# Side-chain replacements in a nanobody against ribosomal protein bS20

The starting design is a 122-residue nanobody modelled against bacterial small ribosomal subunit protein bS20, with CDR2 and CDR3 resting on a largely helical surface. All structures and outcomes here are computational predictions, not experimental findings.

Target: MANKKSAIKAIKQSKKRRLRNKSTESRIKTFRKKVWLAIENGDKEAAEKNLFITIKEMDKAVSKGIWNRNEAARKKSRLMKRFNSKFLLGEESKNSTQQIEA

Starting design: QVQLQESGGGSVQPGGSLTLSCAASGYTFSLRSMGWFRQAPGKENEGVAAISLITDSTTYADSVKGRFTISRDNAKDTVYLRMNSLKPEDTAIYYCASFERMWFLRGDVDYWGQGTQVTVSS

Here is the predicted structure of the unmutated complex.
């Protein structure tokens, strides 16, 4: 007679893992929205803080096997591109009319 | 504190190439971005290229995309600007700059180099 208890345990653990993965994905989506809003508002301090958190959480999701590595790399690249186009190189600053003098 | 030393500037004919170097020394563990600004005669200071020391992502001014490449040597706290296909309008004093932040914005530079002249003329 097959081991029905082992089969039931496997189904239960698969369902628990799926729910954890959905919760993790939802949390990361929230962090990404915080980065996006900070970039839209020109708030470079908030954008940096939330970007670091988001990248860290994405790397954790890959390490735990929740996300495919290539999918995470693509999402990180898109987020970094937006940050960079606003803040990595440009003339915009907290005091947006300030000029650098040599 | 942090000191930045540029090298590699000089004169070159149009179409030529130069590589600028910027060596950082001091408390460099706090730096999060580095890059280059330039100031041409009679022009405002403008950003040329930047690299994140956290993620290695790079960004370029539209006027130099495809011609300039920023890179770094992680072991030596040195950033390079390889400039190819140089044009007379690239003539400027090039300044290395660094930040203790992930952004690279003219108004927020934490440390400046002394500048190095690049001249592109026949």
């Amino acid at each position: 007679m097959a081991n029905k208890k082992s089969a039931i345990k496997a189904i239960k653990q698969s369902k628990k893992r799926r729910l954890r993965n959905k919760s993790t994905e939802s949390r990361i989506k929230t962090f990404r929205k915080k980065v996006w809003l900070a970039i839209e508002n020109g708030d470079k301090e908030a954008a940096e803080k939330n970007l670091f958190i988001t990248i860290k959480e994405m790397d954790k999701a890959v390490s735990k096997g929740i996300w495919n590595r290539n999918e995470a790399a693509r999402k990180k690249s898109r987020l970094m591109k937006r940050f960079n186009s606003k803040f990595l190189l440009g003339e915009e600053s907290k005091n947006s009319t300030q000029q650098i003098e040599a | 504190q942090v000191q930045l030393q540029e090298s590699g500037g000089g004169s070159v004919q149009p179409g030529g190439s130069l590589t600028l170097s910027c060596a950082a020394s001091g408390y460099t563990f706090s730096l999060r971005s580095m890059g280059w600004f330039r100031q041409a005669p009679g022009k405002e200071n403008e950003g040329v290229a930047a690299i994140s020391l956290i993620t290695d992502s790079t960004t370029y001014a539209d006027s130099v995309k495809g011609r300039f490449t920023i890179s770094r040597d992680n072991a030596k706290d040195t950033v390079y600007l390889r400039m190819n296909s140089l044009k007379p309008e690239d003539t400027a004093i090039y300044y290395c700059a660094s930040f203790e932040r992930m952004w690279f914005l003219r108004g927020d530079v934490d440390y400046w180099g002394q500048g190095t002249q690049v001249t592109v003329s026949s």

Numbering runs sequentially along each chain. Binder R32 and R101 form salt bridges with target E48, and binder D108 with target K44. Binder M102 through L105 cover a patch including target L51, F83 and F87 to L89, while CDR2 meets target M80, N84 and L88. Each design is compared with the parent sequence, the best one so far.

## M102I/V109I

The predicted affinity conferred by M102I/V109I trails that of the parent sequence. Binder M102 lies against target E48, L51 and F83, whereas binder V109 has no stable contact. Branched isoleucine may fit the methionine site poorly, but the design has no reliable pose to confirm this.

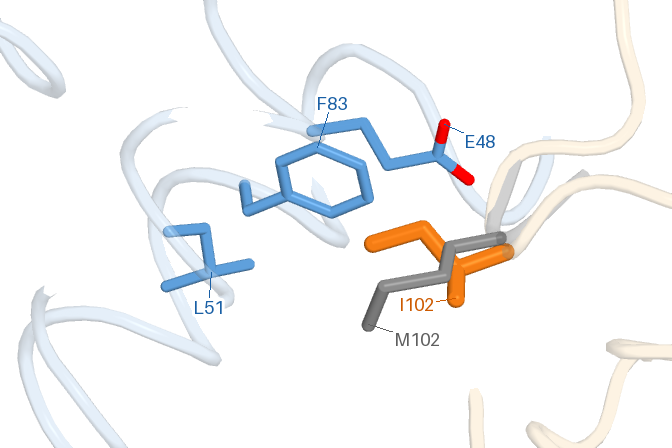
M102I overlaid on the parent pose, with the old side chain gray, the new one orange and target E48, L51 and F83 blue. Dashes in these pictures mark polar contacts in a single prediction; the discussion ignores those that don't recur across predictions.

## S52L/T55I

Should the binder carry S52L/T55I, its affinity is expected to rise. Binder S52 only grazes target L88, whereas leucine rests on both F83 and L88. Isoleucine at binder position 55 keeps target M80 and adds target I55. Larger nonpolar side chains probably cover this hydrophobic surface better, and both are carried forward.

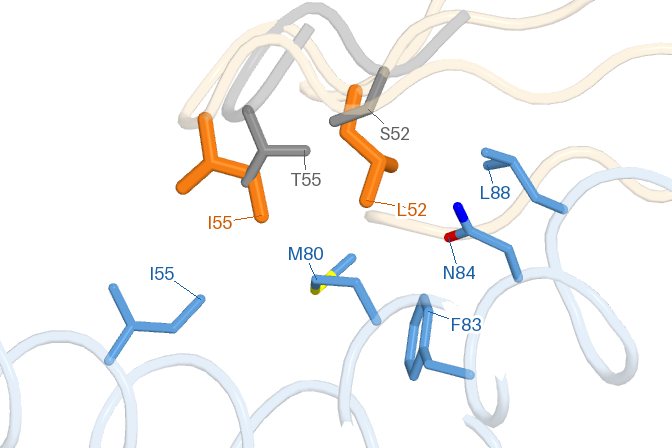
S52L and T55I beside target I55, M80, F83 and L88.

## T59P/R101H

T59P/R101H takes predicted binding sharply down from the parent sequence. Binder T59 touches target N84, L88 and L89, and binder R101 pairs with target E48. No dependable pose emerges; proline may distort the strand, and mostly neutral histidine is a poor partner for glutamate.

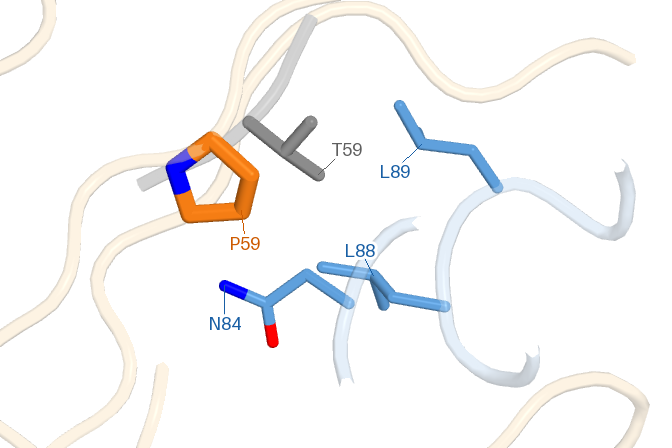
T59P beside target N84, L88 and L89.

## T59I/F104Y

The modelled affinity with T59I/F104Y falls far short of the parent's. Binder T59 and F104 both contact target L88 and L89, and F104 shares a backbone hydrogen bond with target F87. Extra bulk or a ring hydroxyl may suit these leucines badly, although the new pose is uncertain.

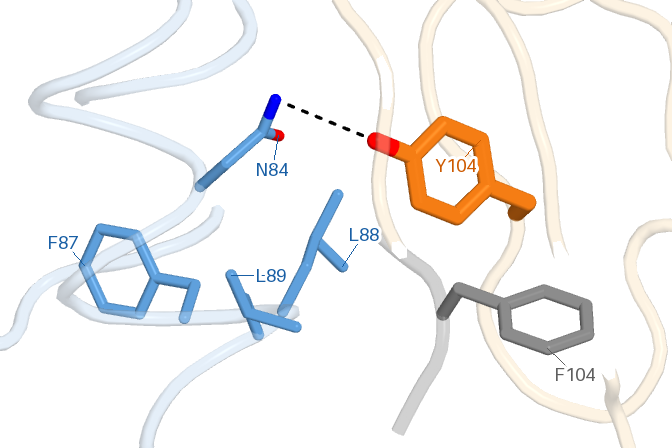
F104Y beside target F87, L88 and L89.

## L52V/R101K

With L52V/R101K, affinity is expected to fall steeply. Both replacements shorten a contacting side chain: binder L52 reaches target F83 and L88, and binder R101 reaches target E48. Lost reach is a plausible cause, but the design cannot be placed with confidence.

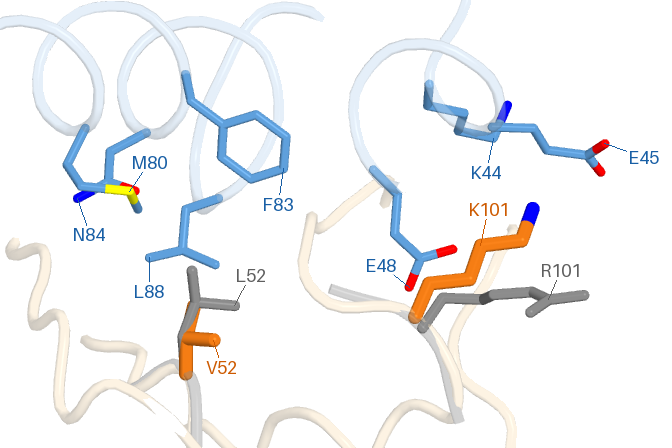
L52V and R101K overlaid on the parent pose, near target E48, F83 and L88.

## I55T/F104W

I55T/F104W leaves computed binding far below that of the parent sequence. Threonine reverses the replacement that brought the binder onto target I55, and tryptophan enlarges the ring lying on target L88 and L89. Either could be costly, and no trustworthy pose distinguishes them.

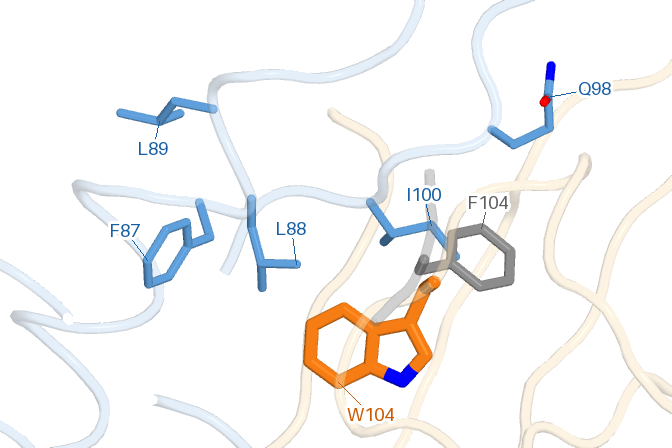
F104W beside target F87, L88 and L89.

## M102F/W103Y

The predicted affinity conferred by M102F/W103Y is lower than the parent's. Binder F102 keeps the backbone hydrogen bond to target E48 and trades target L51 for F52. Binder Y103 retains target K44 and F87 but loses E45 and E48. The salt bridge from binder R32 also disappears, as does contact with target I55, so thinner coverage may explain the decline.

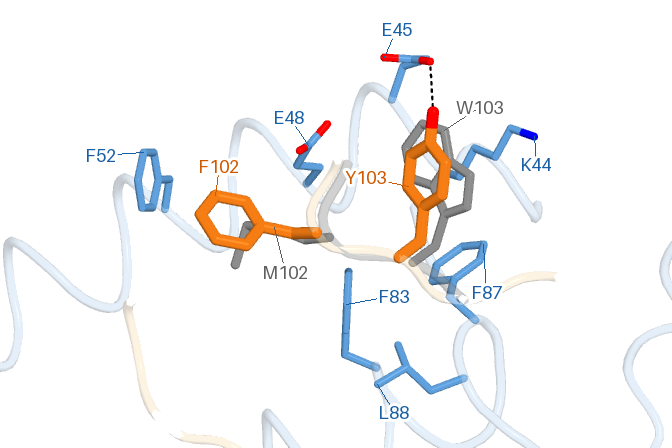
M102F and W103Y near target K44, E48, F52 and F87.

## S57E/F104M

Should the binder carry S57E/F104M, its modelled affinity drops greatly. Glutamate puts a charge where binder S57 hydrogen-bonds to target N84, and methionine removes the flat ring from target L88 and L89. Both contacts may suffer, though the resulting arrangement is unresolved.

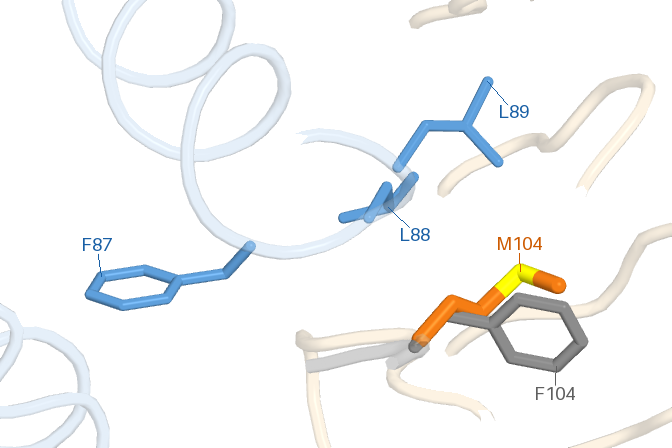
F104M beside target F87, L88 and L89.

## A50F/L105G

A50F/L105G sends predicted binding far down relative to the parent sequence. Binder A50 sits against target L88 and L89, where phenylalanine may not fit. Glycine removes the side chain through which binder L105 meets target F87 and E92, and may loosen the loop. No reliable pose tests either idea.

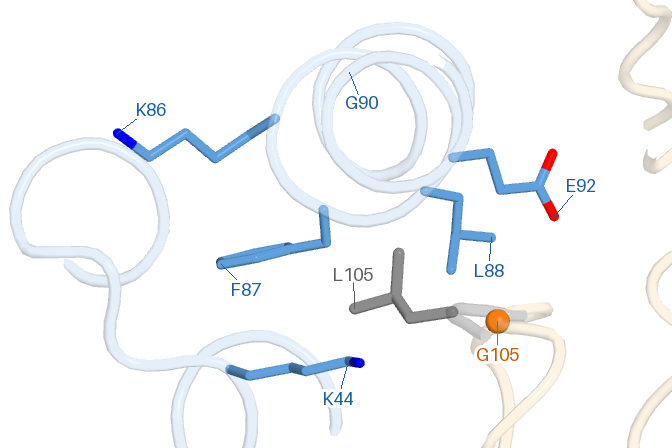
L105G near target F87, G90 and E92.

## T59S/R106I

The computed affinity conferred by T59S/R106I exceeds that of the parent sequence. Binder S59 keeps target L88 while giving up N84 and L89. Binder position 106 exchanges hydrogen bonds with target E92 and I100 for packing against S96, T97 and I100, and binder L105 gains target S93. A closer fit to the target's C-terminal region may be responsible, though neither replacement is tested alone. Both are kept.

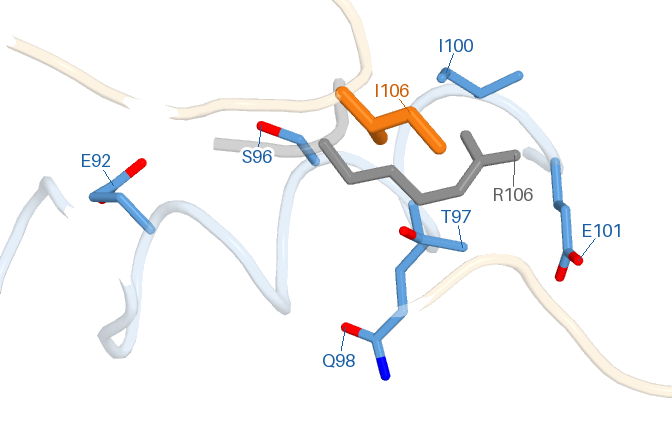
R106I near target E92, S96, T97 and I100.

## S59G/R101K

With S59G/R101K, affinity is predicted to fall sharply. Binder G59 only brushes target L88 and L89, and binder L105 loses contact with target K44, although binder S57 gains target M80. Binder K101 preserves the salt bridge to target E48. These modest shifts do not explain so large a loss.

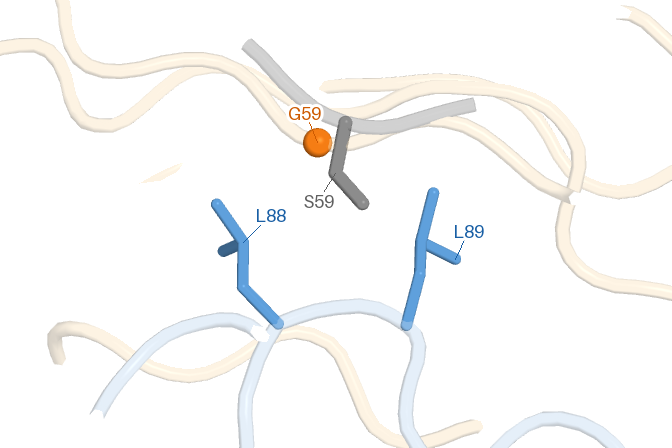
S59G beside target L88 and L89.

## F99N/M102F

F99N/M102F moves predicted binding up from the parent sequence. Binder position 99 has no stable contact before or after. Binder F102 keeps its hold on target E48 and exchanges F83 for L51 and F52, a nonpolar surface that plausibly suits a ring. New backbone hydrogen bonds join binder F104 to target L89 and binder I106 to target S93, while binder R32 loses its salt bridge and binder L105 some packing. Since M102F also appears in a poorer design with W103Y, its value may depend on its neighbours. Both replacements are carried forward.

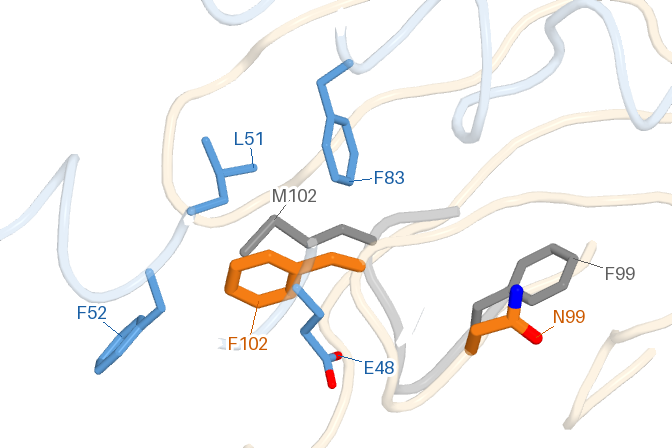
F99N and M102F with target E48, L51, F52 and F83.

## W103Y/G107S

The modelled affinity conferred by W103Y/G107S lags far behind the parent's. Binder S107 gains a hydrogen bond to target E92, but binder Y103 loses target E45, and the I55 residues of the two chains separate. The smaller ring again seems to cover this helix less well.

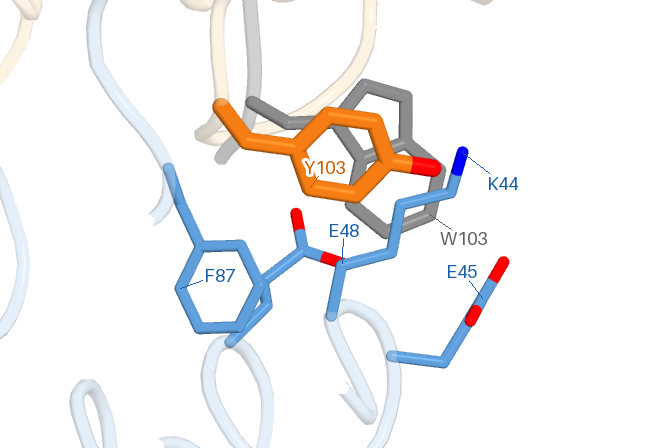
W103Y beside target K44, E45, E48 and F87.

## I51F/I54R

Should the binder carry I51F/I54R, a large fall in affinity is expected. Binder I51 scarcely reaches target L88, while binder I54 rests on target F52. Arginine brings charge to a nonpolar contact and phenylalanine may crowd the nanobody itself, but the pose is too uncertain to tell.

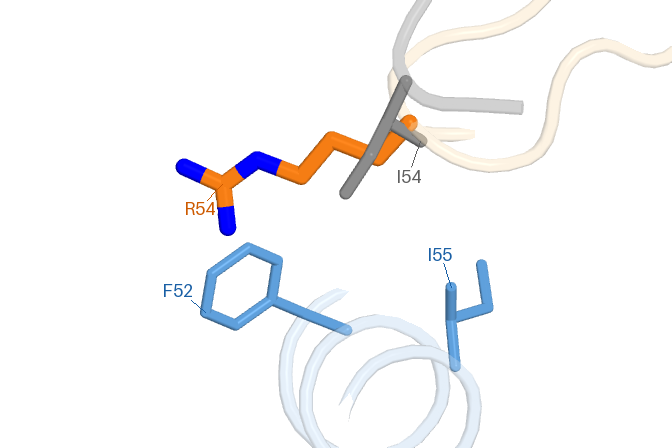
I54R overlaid on the parent pose, near target F52 and I55.

## G107S/V109I

G107S/V109I leaves predicted binding about level with the parent sequence, which is retained. Neither position makes a lasting target contact, before or after. This tolerance suggests that W103Y and M102I drive the earlier losses in which these replacements took part.

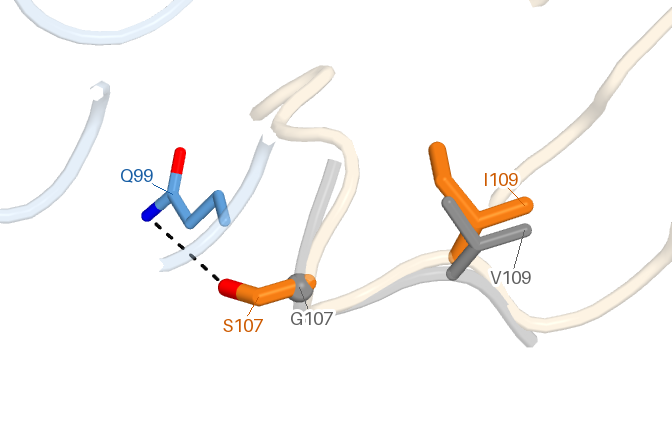
G107S and V109I with target Q99.

## S57I/E100R

The computed affinity with S57I/E100R is far below the parent's. Binder I57 still touches target M80 but loses the hydrogen bond to N84, and binder R100 lacks the glutamate's faint contact with target E48. Binder I106 also loses its bond to target S93. The missing hydrogen bonds may account for the drop, though the charge reversal could contribute.

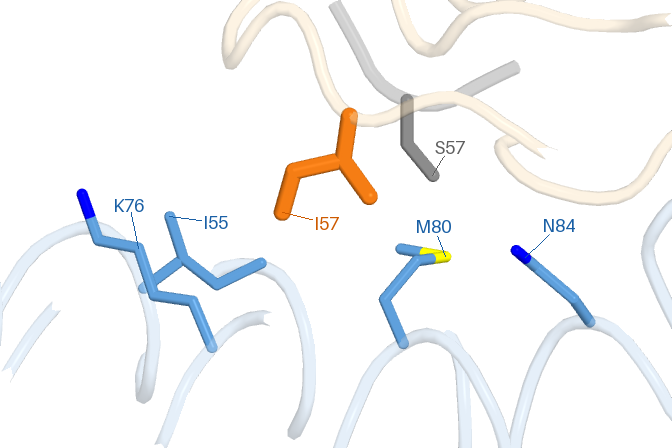
S57I near target I55, K76, M80 and N84.

## S52L/T55I/T59S/F99N/M102F/R106I

The best design overall carries these six replacements. It is predicted to bind far better than the starting design, with moderate confidence in its interface.

Final design: QVQLQESGGGSVQPGGSLTLSCAASGYTFSLRSMGWFRQAPGKENEGVAAILLIIDSTSYADSVKGRFTISRDNAKDTVYLRMNSLKPEDTAIYYCASNERFWFLIGDVDYWGQGTQVTVSS

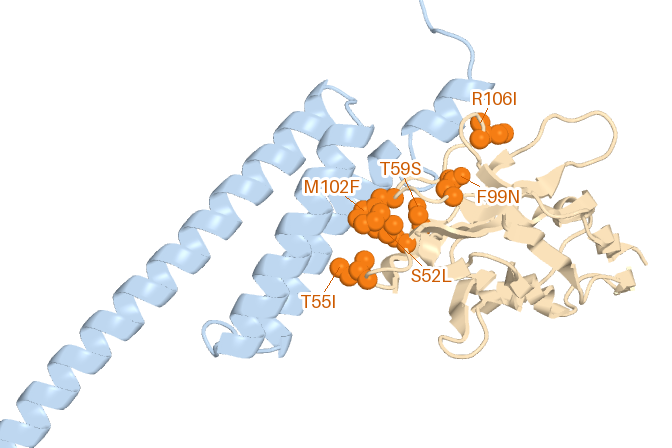
The final complex, with the target pale blue, the binder pale orange and the replaced side chains as orange spheres.

In CDR2, the predictions favor nonpolar binder L52, I54 and I55 against target L88, F52, I55 and M80. Small residues accompany them: binder A50 lies on target L88 and L89, while binder S57 and S59 hydrogen-bond to target N84 and the L88 backbone, respectively.

In CDR3, they favor an aromatic run: binder F102 on target L51 and F52, binder W103 across target K44, E45, E48 and F87, and binder F104 on target L88 and L89. Binder L105 and I106 extend the packing, and binder R101 and D108 complement target E48 and K44.

Because replacements come in pairs, individual liabilities are inferred. The predictions most consistently disfavor replacing binder R101, W103 or F104, even conservatively, or enlarging binder S57. Bulk at binder position 50, charge at 54, and glycine at 59 or 105 also appear only in designs predicted to bind much more weakly.